Fitting a minibinder to a nucleotidyltransferase domain

A binder that covers aromatic side chains surrounded by charges has to shield the rings from water while leaving nearby polar groups with partners. That was the problem at this site on a nucleotidyltransferase domain-containing protein from Nitrospirota, where a helix carried phenylalanine and tyrosines between a basic end and an acidic end, next to a strand.

The target sequence was: MKTASSPTYYLNYNEQKALGVIIRKVSSLYPMINKIILYGSKARGDFTEESDLDILFIADYPVARAEKFGIYDIIYEFQTEHDVVISAVFSTVSDFHEAVRPVLRQIHLEGLTLWSRE

The starting binder, a helical protein of 66 residues, was: SVIERLKRLYQPIVAAQRRDGDGALDREVQRLIDKAIDFLERAEARGRDTERIFRLVVRDVRDLLQ

Predicted complex (target, then binder):
């Protein structure tokens, strides 16, 4: 099943383009970002036309305000350019592993890794 | 409109910038709000669900202010 190996299987062209540029810029400019995960309806396949792109950014440590602003700045620029809606959530590696919040537990069940620093 | 609601919600931050408050924080938030307004204007022109986008913008700004 070829498309089962692609975390972007349910994403439309604009969504894939927006995520591609966002991932490249964020991973290049923000070395504390360790992993980027797609979750929600676009990962599950039960999305509607109105569904957001639900994205988790996992960082080695809590992202400071200036860095978080820079990441949001990138997201808003390219979501506007590509006409996509992105819902971003941040977590640390430790918080994600502990899965202390309901959203993090949901992502352990359905999340698809878009990019990892390794 | 959601655009007017967004401007009204963050008007105190804009007022603080004019009084020479914490300008760095206010400039960052204002810049993000300006980008969000541009996005909402485009979404409205395309008939998208602007109410949902508005709620996401509010959440993002709150996260940045934390």
């Amino acid at each position: 099943m070829k498309t089962a190996s692609s975390p972007t299987y349910y994403l439309n062209y604009n969504e894939q383009k927006a995520l591609g540029v966002i991932i490249r810029k964020v991973s290049s400019l923000y070395p504390m970002i360790n992993k980027i995960i797609l979750y929600g309806s676009k990962a599950r396949g039960d999305f509607t036309e109105e569904s957001d792109l639900d994205i988790l950014f996992i960082a080695d440590y809590p992202v400071a305000r200036a860095e978080k602003f820079g990441i949001y700045d990138i997201i808003y620029e390219f979501q506007t350019e590509h006409d996509v809606v992105i819902s971003a959530v941040f977590s640390t590696v430790s918080d994600f592993h502990e899965a202390v919040r309901p959203v993090l537990r949901q992502i352990h069940l359905e999340g698809l890794t878009l990019w990892s620093r390794e | 409109s959601v655009i007017e609601r967004l401007k009204r919600l963050y008007q105190p931050i804009v007022a603080a910038q004019r009084r020479d408050g914490d300008g760095a924080l206010d400039r960052e938030v204002q810049r993000l709000i300006d980008k969000a307004i541009d996005f909402l204007e485009r979404a409205e022109a395309r008939g998208r669900d602007t109410e949902r986008i508005f709620r996401l913008v509010v959440r993002d700004v709150r996260d940045l202010l934390q």

Every structure and every effect on binding described here was computed, and none was measured.

The binder's second helix lay along target Phe69, Tyr72, Tyr76 and Thr80, and the following loop reached target Asp83. Its third helix ran back past the target's strand and aromatic rings toward Lys68 and Arg65. Each variant carried several substitutions in the binder and was compared with its parent, the running best, initially the starting design.

The first variant had serine in place of Glu28, arginine in place of Leu32, alanine in place of Arg46 and phenylalanine in place of Leu64. Arg46 had paired with target Asp83, and the others had touched the target's aromatic rings. The result was a large predicted loss. Ala46 made no steady contact, and Arg32 met target Phe69 instead of the tyrosines, suggesting costs from both a missing salt bridge and a charge among the rings.

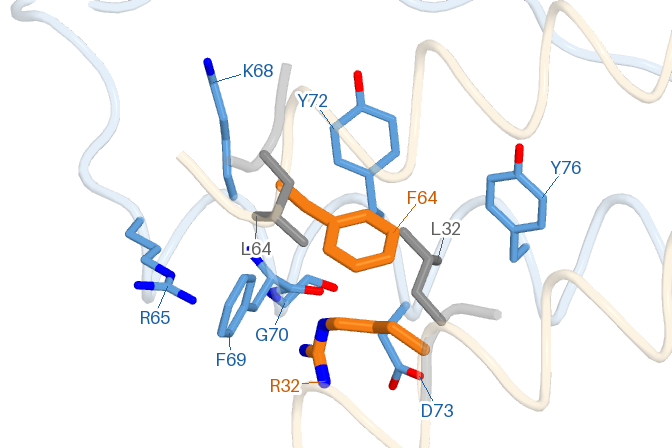
Phenylalanine in place of Leu64 and arginine in place of Leu32 near target Phe69, Tyr72 and Tyr76, with old side chains gray, new ones orange and target residues blue. Dashes in these pictures mark polar contacts in a single prediction; the text follows the consensus of the predictions, so the two can differ.

Next came tyrosine in place of Phe39, asparagine in place of Arg48, leucine in place of Arg59 and aspartate in place of Leu64. Their target partners had included Val85, Asp83, Ser87 and Phe69, respectively. This variant ranked far lower. It could not be placed reliably on the target, so no contacts explained the loss.

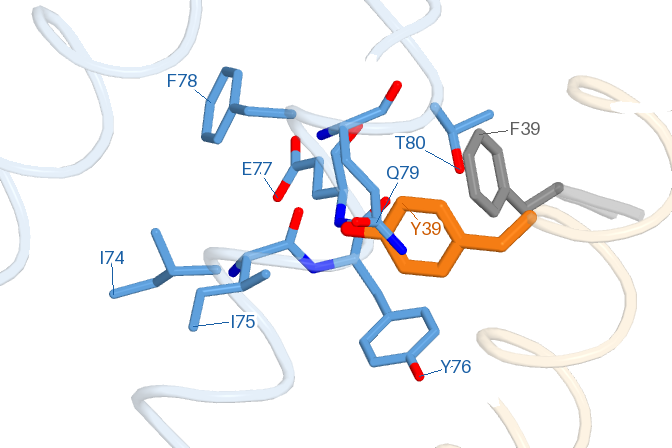
Tyrosine in place of Phe39, overlaid on the earlier pose near target Tyr76, Gln79 and Thr80.

The third variant put valine in place of Phe39, tyrosine in place of Asp49, lysine in place of Leu56 and phenylalanine in place of Asp63. Phe39 had covered target Gln79, Thr80 and Val85, Asp63 had bonded to target Lys68 and Tyr72, and the others had made only glancing contact. The combination was predicted to weaken binding greatly. Lys56 gained hydrogen bonds to target Tyr76 and Gln79, but these apparently could not offset the packing lost at position 39 and the polar bonds lost at 63.

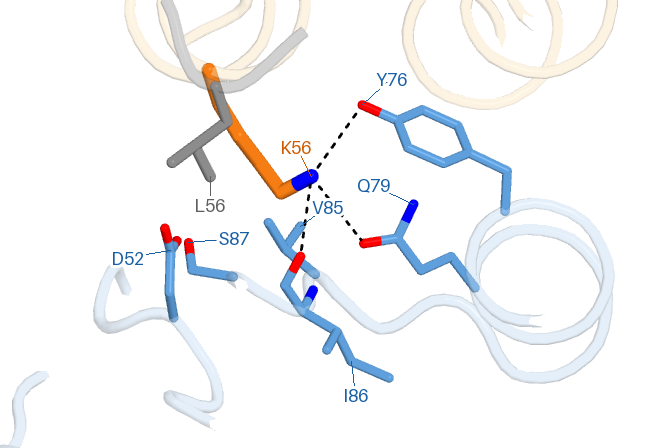
Lysine in place of Leu56 near target Tyr76, Gln79 and Ile86.

Valine in place of both Ala36 and Phe39 was then combined with aspartate in place of Arg42 and lysine in place of Arg48. The original residues had lined the target from Tyr76 to Val85. The set was predicted to be severely damaging. No dependable pose emerged, though removing a ring and bringing negative charge toward an acidic region were plausible liabilities.

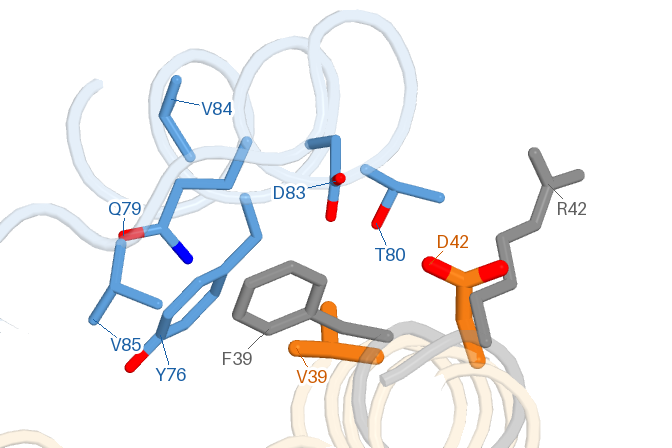
Valine in place of Phe39 and aspartate in place of Arg42 near target Thr80, Asp83 and Val85.

The fifth variant carried glutamate in place of Gln11, glutamine in place of Glu28, phenylalanine in place of Leu32 and isoleucine in place of Val57. Gln11 had no steady partner, while the others had rested on the target's aromatic rings. The substitutions were predicted to be tolerated, ranking about level, and were not kept. Phe32 reached target Phe69 as well as Tyr72 and Tyr76, and Gln28 added target Ala66, so broader contact did not by itself raise the ranking.

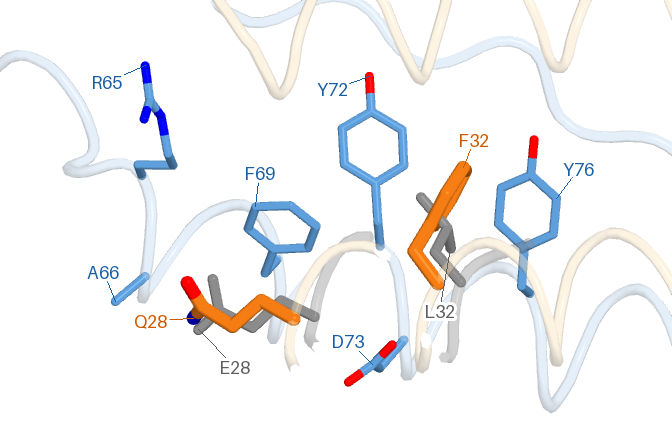
Phenylalanine in place of Leu32 and glutamine in place of Glu28 near target Ala66, Phe69, Tyr72 and Tyr76.

Another variant had arginine in place of Glu28, serine in place of Ala36, phenylalanine in place of Arg46 and valine in place of Arg48. Glu28 and Ala36 had touched target Phe69 and Tyr76, respectively, and both arginines had paired with target Asp83. It was far inferior by the score. Its pose was uncertain, but depriving that aspartate of its positive partners was a possible cause.

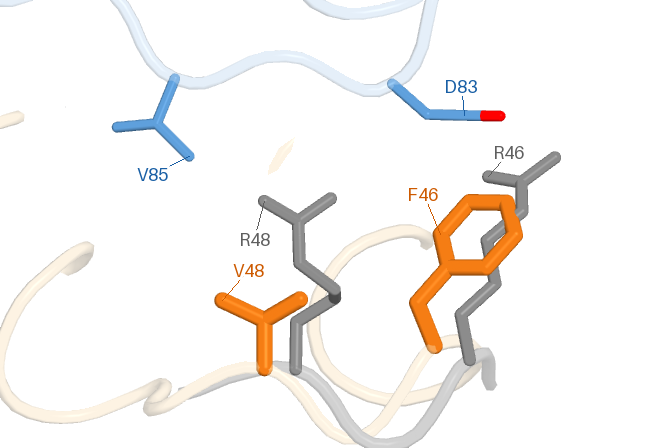
Valine in place of Arg48 and phenylalanine in place of Arg46 near target Asp83 and Val85.

The seventh variant put aspartate in place of Lys35, leucine in place of Ile53, phenylalanine in place of Leu56 and methionine in place of Leu64. Lys35 had paired with target Asp73, Ile53 and Leu56 had faced the strand, and Leu64 had touched target Lys68 and Phe69. A large predicted loss followed. Without a trustworthy pose, repulsion between Asp35 and target Asp73 remained a conjecture.

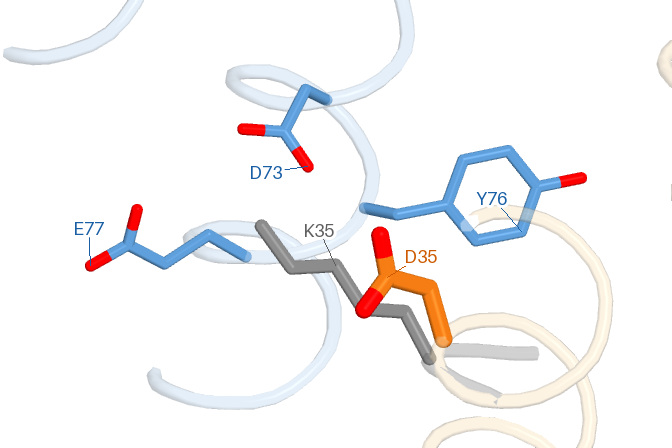
Aspartate in place of Lys35, overlaid on the earlier pose near target Asp73, Tyr76 and Glu77.

Serine in place of Ala36 was next paired with leucine in place of Asp60. Ala36 had touched target Tyr76, while Asp60 had lain against target Tyr72 and Tyr76 and hydrogen-bonded to the latter. The pair ranked much lower. Leu60 kept the packing but lost the bond, and Ser36 bonded to that tyrosine instead. A tyrosine has a nonpolar ring and a polar hydroxyl, and these substitutions may have put each kind of partner in a less suitable place.

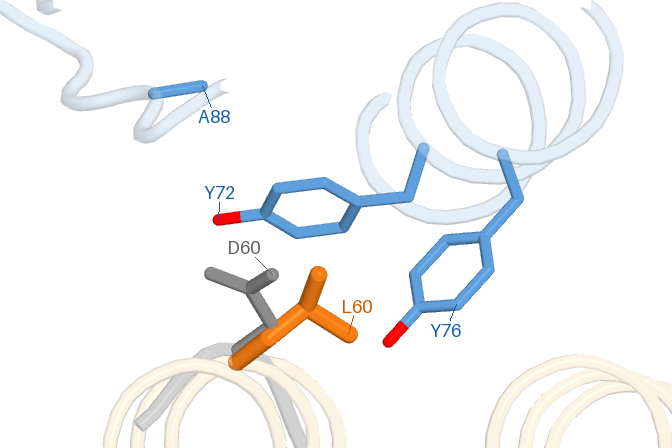
Leucine in place of Asp60 near target Tyr72, Tyr76 and Ala88.

The ninth variant had valine in place of Glu28, lysine in place of Arg59, proline in place of Asp60 and serine in place of Asp63. Glu28 had touched target Phe69, and the rest had hydrogen-bonded to the target's strand or tyrosines. Binding was predicted to weaken sharply. Val28 kept its contact, but the other new residues largely disengaged. Losing their polar bonds probably mattered, and proline may also have distorted the third helix.

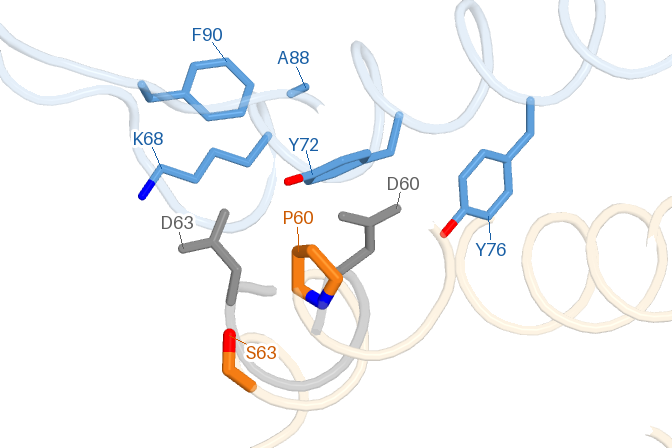
Proline in place of Asp60 and serine in place of Asp63 near target Lys68, Tyr72 and Tyr76.

Then came leucine in place of Val29, which had no steady partner, and lysine in place of Arg42, which had touched target Thr80. This gave a predicted gain and became the running best, with both substitutions carried forward. Lys42 kept the threonine contact, while Leu29 and binder Leu25 now rested on target Phe69. Better coverage of that ring was a likely reason, although neither substitution was tested alone.

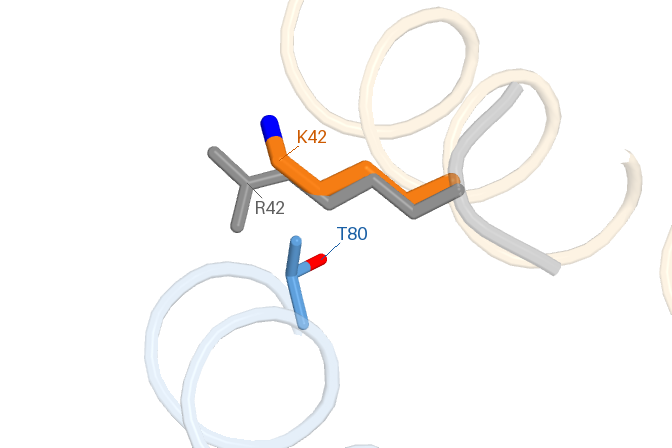
Lysine in place of Arg42 beside target Thr80.

The eleventh variant put glycine in place of both Leu25 and Arg31, glutamate in place of Lys42 and phenylalanine in place of Asp60. On the target, these had engaged Phe69, Asp73, Thr80 and the tyrosines, respectively. It ranked far below the running best. Phe60 spread onto the strand but could not replace the aspartate's hydrogen bond, and the other positions lost most or all of their contact. The flexible glycines may also have loosened the second helix.

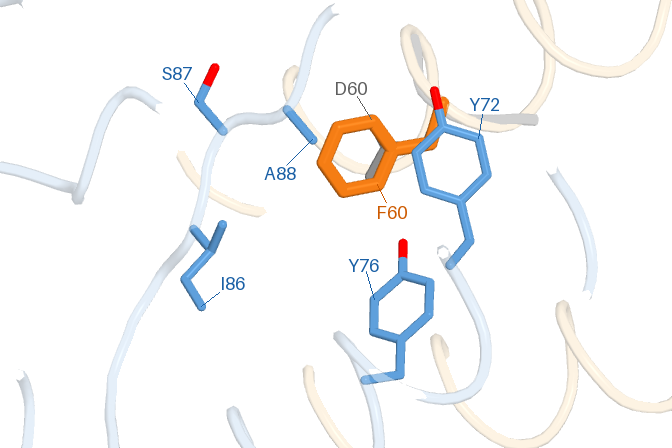
Phenylalanine in place of Asp60 near target Tyr72, Tyr76, Ser87 and Ala88.

The next variant had asparagine in place of Arg31, serine in place of Arg46, tyrosine in place of Arg48 and isoleucine in place of Asp60. The arginines had formed salt bridges with target Asp73 or Asp83, and Asp60 had bonded to target Tyr76. The changes were predicted to be highly damaging. The complex was too uncertain to interpret, though removing so much complementary polarity was a reasonable suspect.

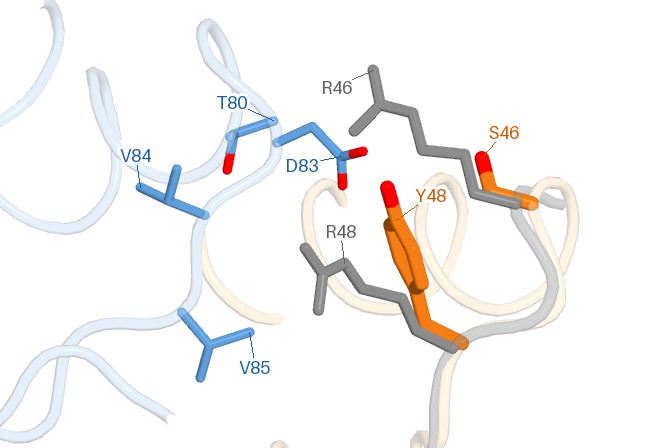
Tyrosine in place of Arg48 and serine in place of Arg46, overlaid on the earlier pose near target Asp83 and Val85.

Asparagine in place of Leu29 was then tried with tyrosine in place of Leu64. Both leucines had touched target Phe69, and Leu64 also target Lys68 and Tyr72. The variant was inferior by the score. Tyr64 kept the packing but lost a backbone hydrogen bond to target Arg65, and Asn29 only grazed the phenylalanine, consistent with a preference for a sizeable nonpolar side chain at 29.

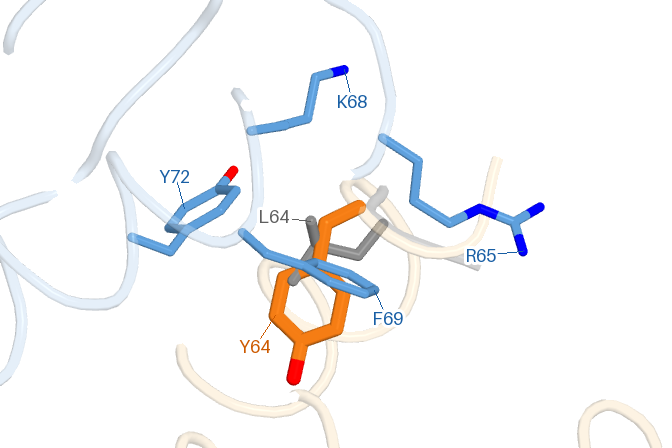
Tyrosine in place of Leu64 near target Arg65, Lys68, Phe69 and Tyr72.

The fourteenth variant carried glutamate in place of Leu29, methionine in place of Lys35, valine in place of Arg48 and alanine in place of Val57. Their target partners had included Phe69, Asp73, Asp83 and Tyr76, respectively. The predicted loss was large. Glu29 found a salt bridge with target Arg65, but those at positions 35 and 48 disappeared and Ala57 scarcely reached its tyrosine. The new pairing probably fell well short of replacing what was lost.

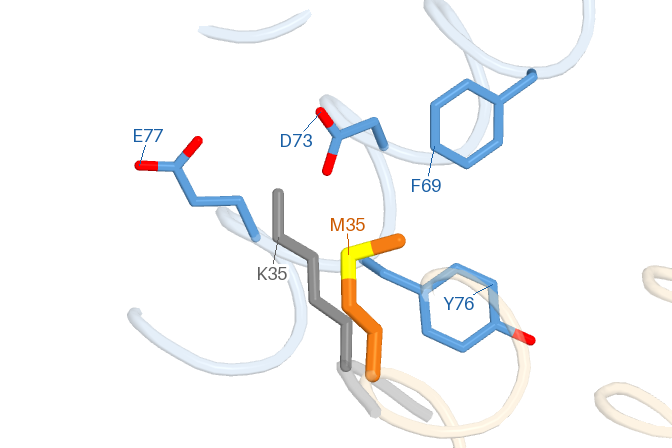
Methionine in place of Lys35 near target Asp73, Tyr76 and Glu77.

Another variant put aspartate in place of Pro12, asparagine in place of Glu28, phenylalanine in place of Leu32 and isoleucine in place of Val57. Pro12 had no steady partner, and the others had lain against the target's aromatic rings. The set was predicted to strengthen binding and was carried forward whole as the running best.

The new residues kept the same partners. Elsewhere, binder Arg46, Asp60 and Gln66 gained hydrogen bonds to target Thr80, Tyr72 and Arg65, respectively, while binder Lys35 lost its salt bridges. Larger side chains may have improved the fit, but Phe32 and Ile57 had also appeared in the level fifth variant, so the gain could have depended on positions 12 and 28 or on the other differences between those designs.

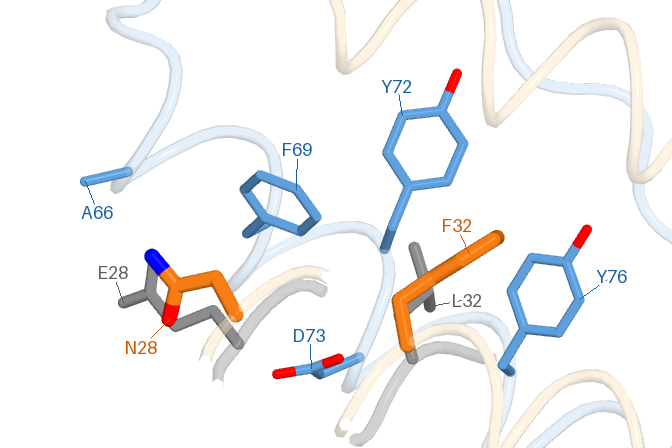
Phenylalanine in place of Leu32 and asparagine in place of Glu28 near target Phe69, Tyr72 and Tyr76.

The sixteenth variant had alanine in place of Leu29, glycine in place of Asp49, lysine in place of Ile57 and isoleucine in place of Leu65. Leu29 and Ile57 had covered target Phe69 and Tyr76, Asp49 had brushed target Glu50, and the Leu65 backbone had bonded to target Arg65. It ranked far lower. Lys57 formed hydrogen bonds to target Gln79 and Ile86, but binder positions 25, 29, 36 and 39 lost contact with the aromatic rings, which probably cost more.

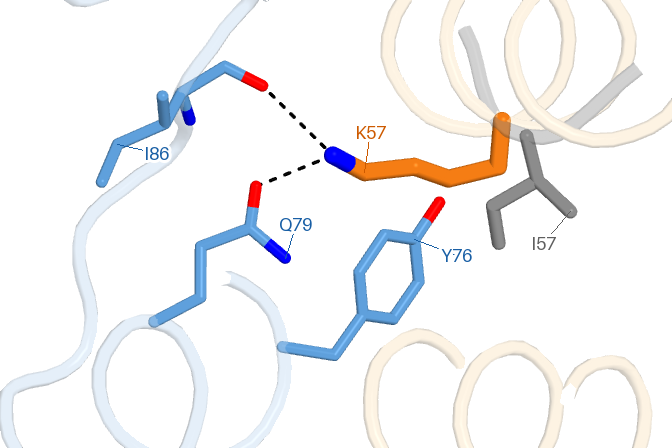
Lysine in place of Ile57 near target Tyr76, Gln79 and Ile86.

Phenylalanine in place of Ile57 was then combined with asparagine in place of Asp60. Ile57 had touched target Tyr76, and Asp60 had hydrogen-bonded to target Tyr72 and Tyr76. The outcome was a predicted loss. Phe57 kept its partner, but Asn60 bonded only to Tyr76. A neutral amide may have suited the hydroxyls less well than a carboxylate, or the added ring may have been too bulky.

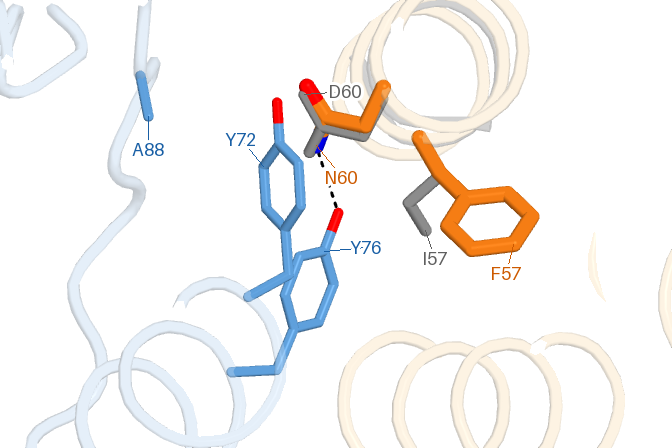
Asparagine in place of Asp60 and phenylalanine in place of Ile57 near target Tyr72, Tyr76 and Ala88.

The best design overall was the fifteenth variant, which differed from the start by Asp12, Asn28, Leu29, Phe32, Lys42 and Ile57. It was superior to the starting design by the score, and its interface was predicted with confidence.

Its sequence was: SVIERLKRLYQDIVAAQRRDGDGALDRNLQRFIDKAIDFLEKAEARGRDTERIFRLIVRDVRDLLQ

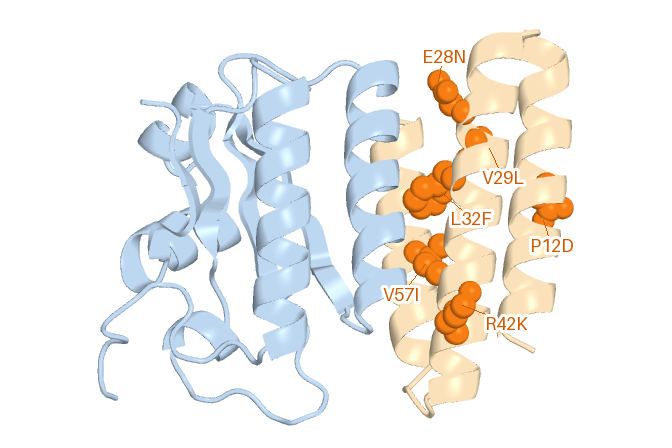
The whole final complex, with the target pale blue, the binder pale orange and side chains that differ from the start as orange spheres.

Because substitutions always came in groups, preferences at single positions remained inferences. The predictions favored a nonpolar cover for target Phe69, Tyr72 and Tyr76, built from binder leucines at 25, 29 and 64, phenylalanine or leucine at 32, alanine at 36 and isoleucine or valine at 57. Binder Phe39 and Ile53 extended that cover to target Val85.

Around it, the predictions favored matched polar groups: aspartate at binder position 60 for the tyrosine hydroxyls, aspartate at 63 for target Lys68 and Tyr72, arginines at 46 and 48 for target Asp83, arginine at 59 for the strand, and positive side chains at 31, 35 and 42 along the acidic part of the target helix. They disfavored variants that shrank the nonpolar side chains or swapped them for charges, put glycine or proline in the contacting helices, or replaced binder Arg48 or Asp60, even when new hydrogen bonds appeared elsewhere.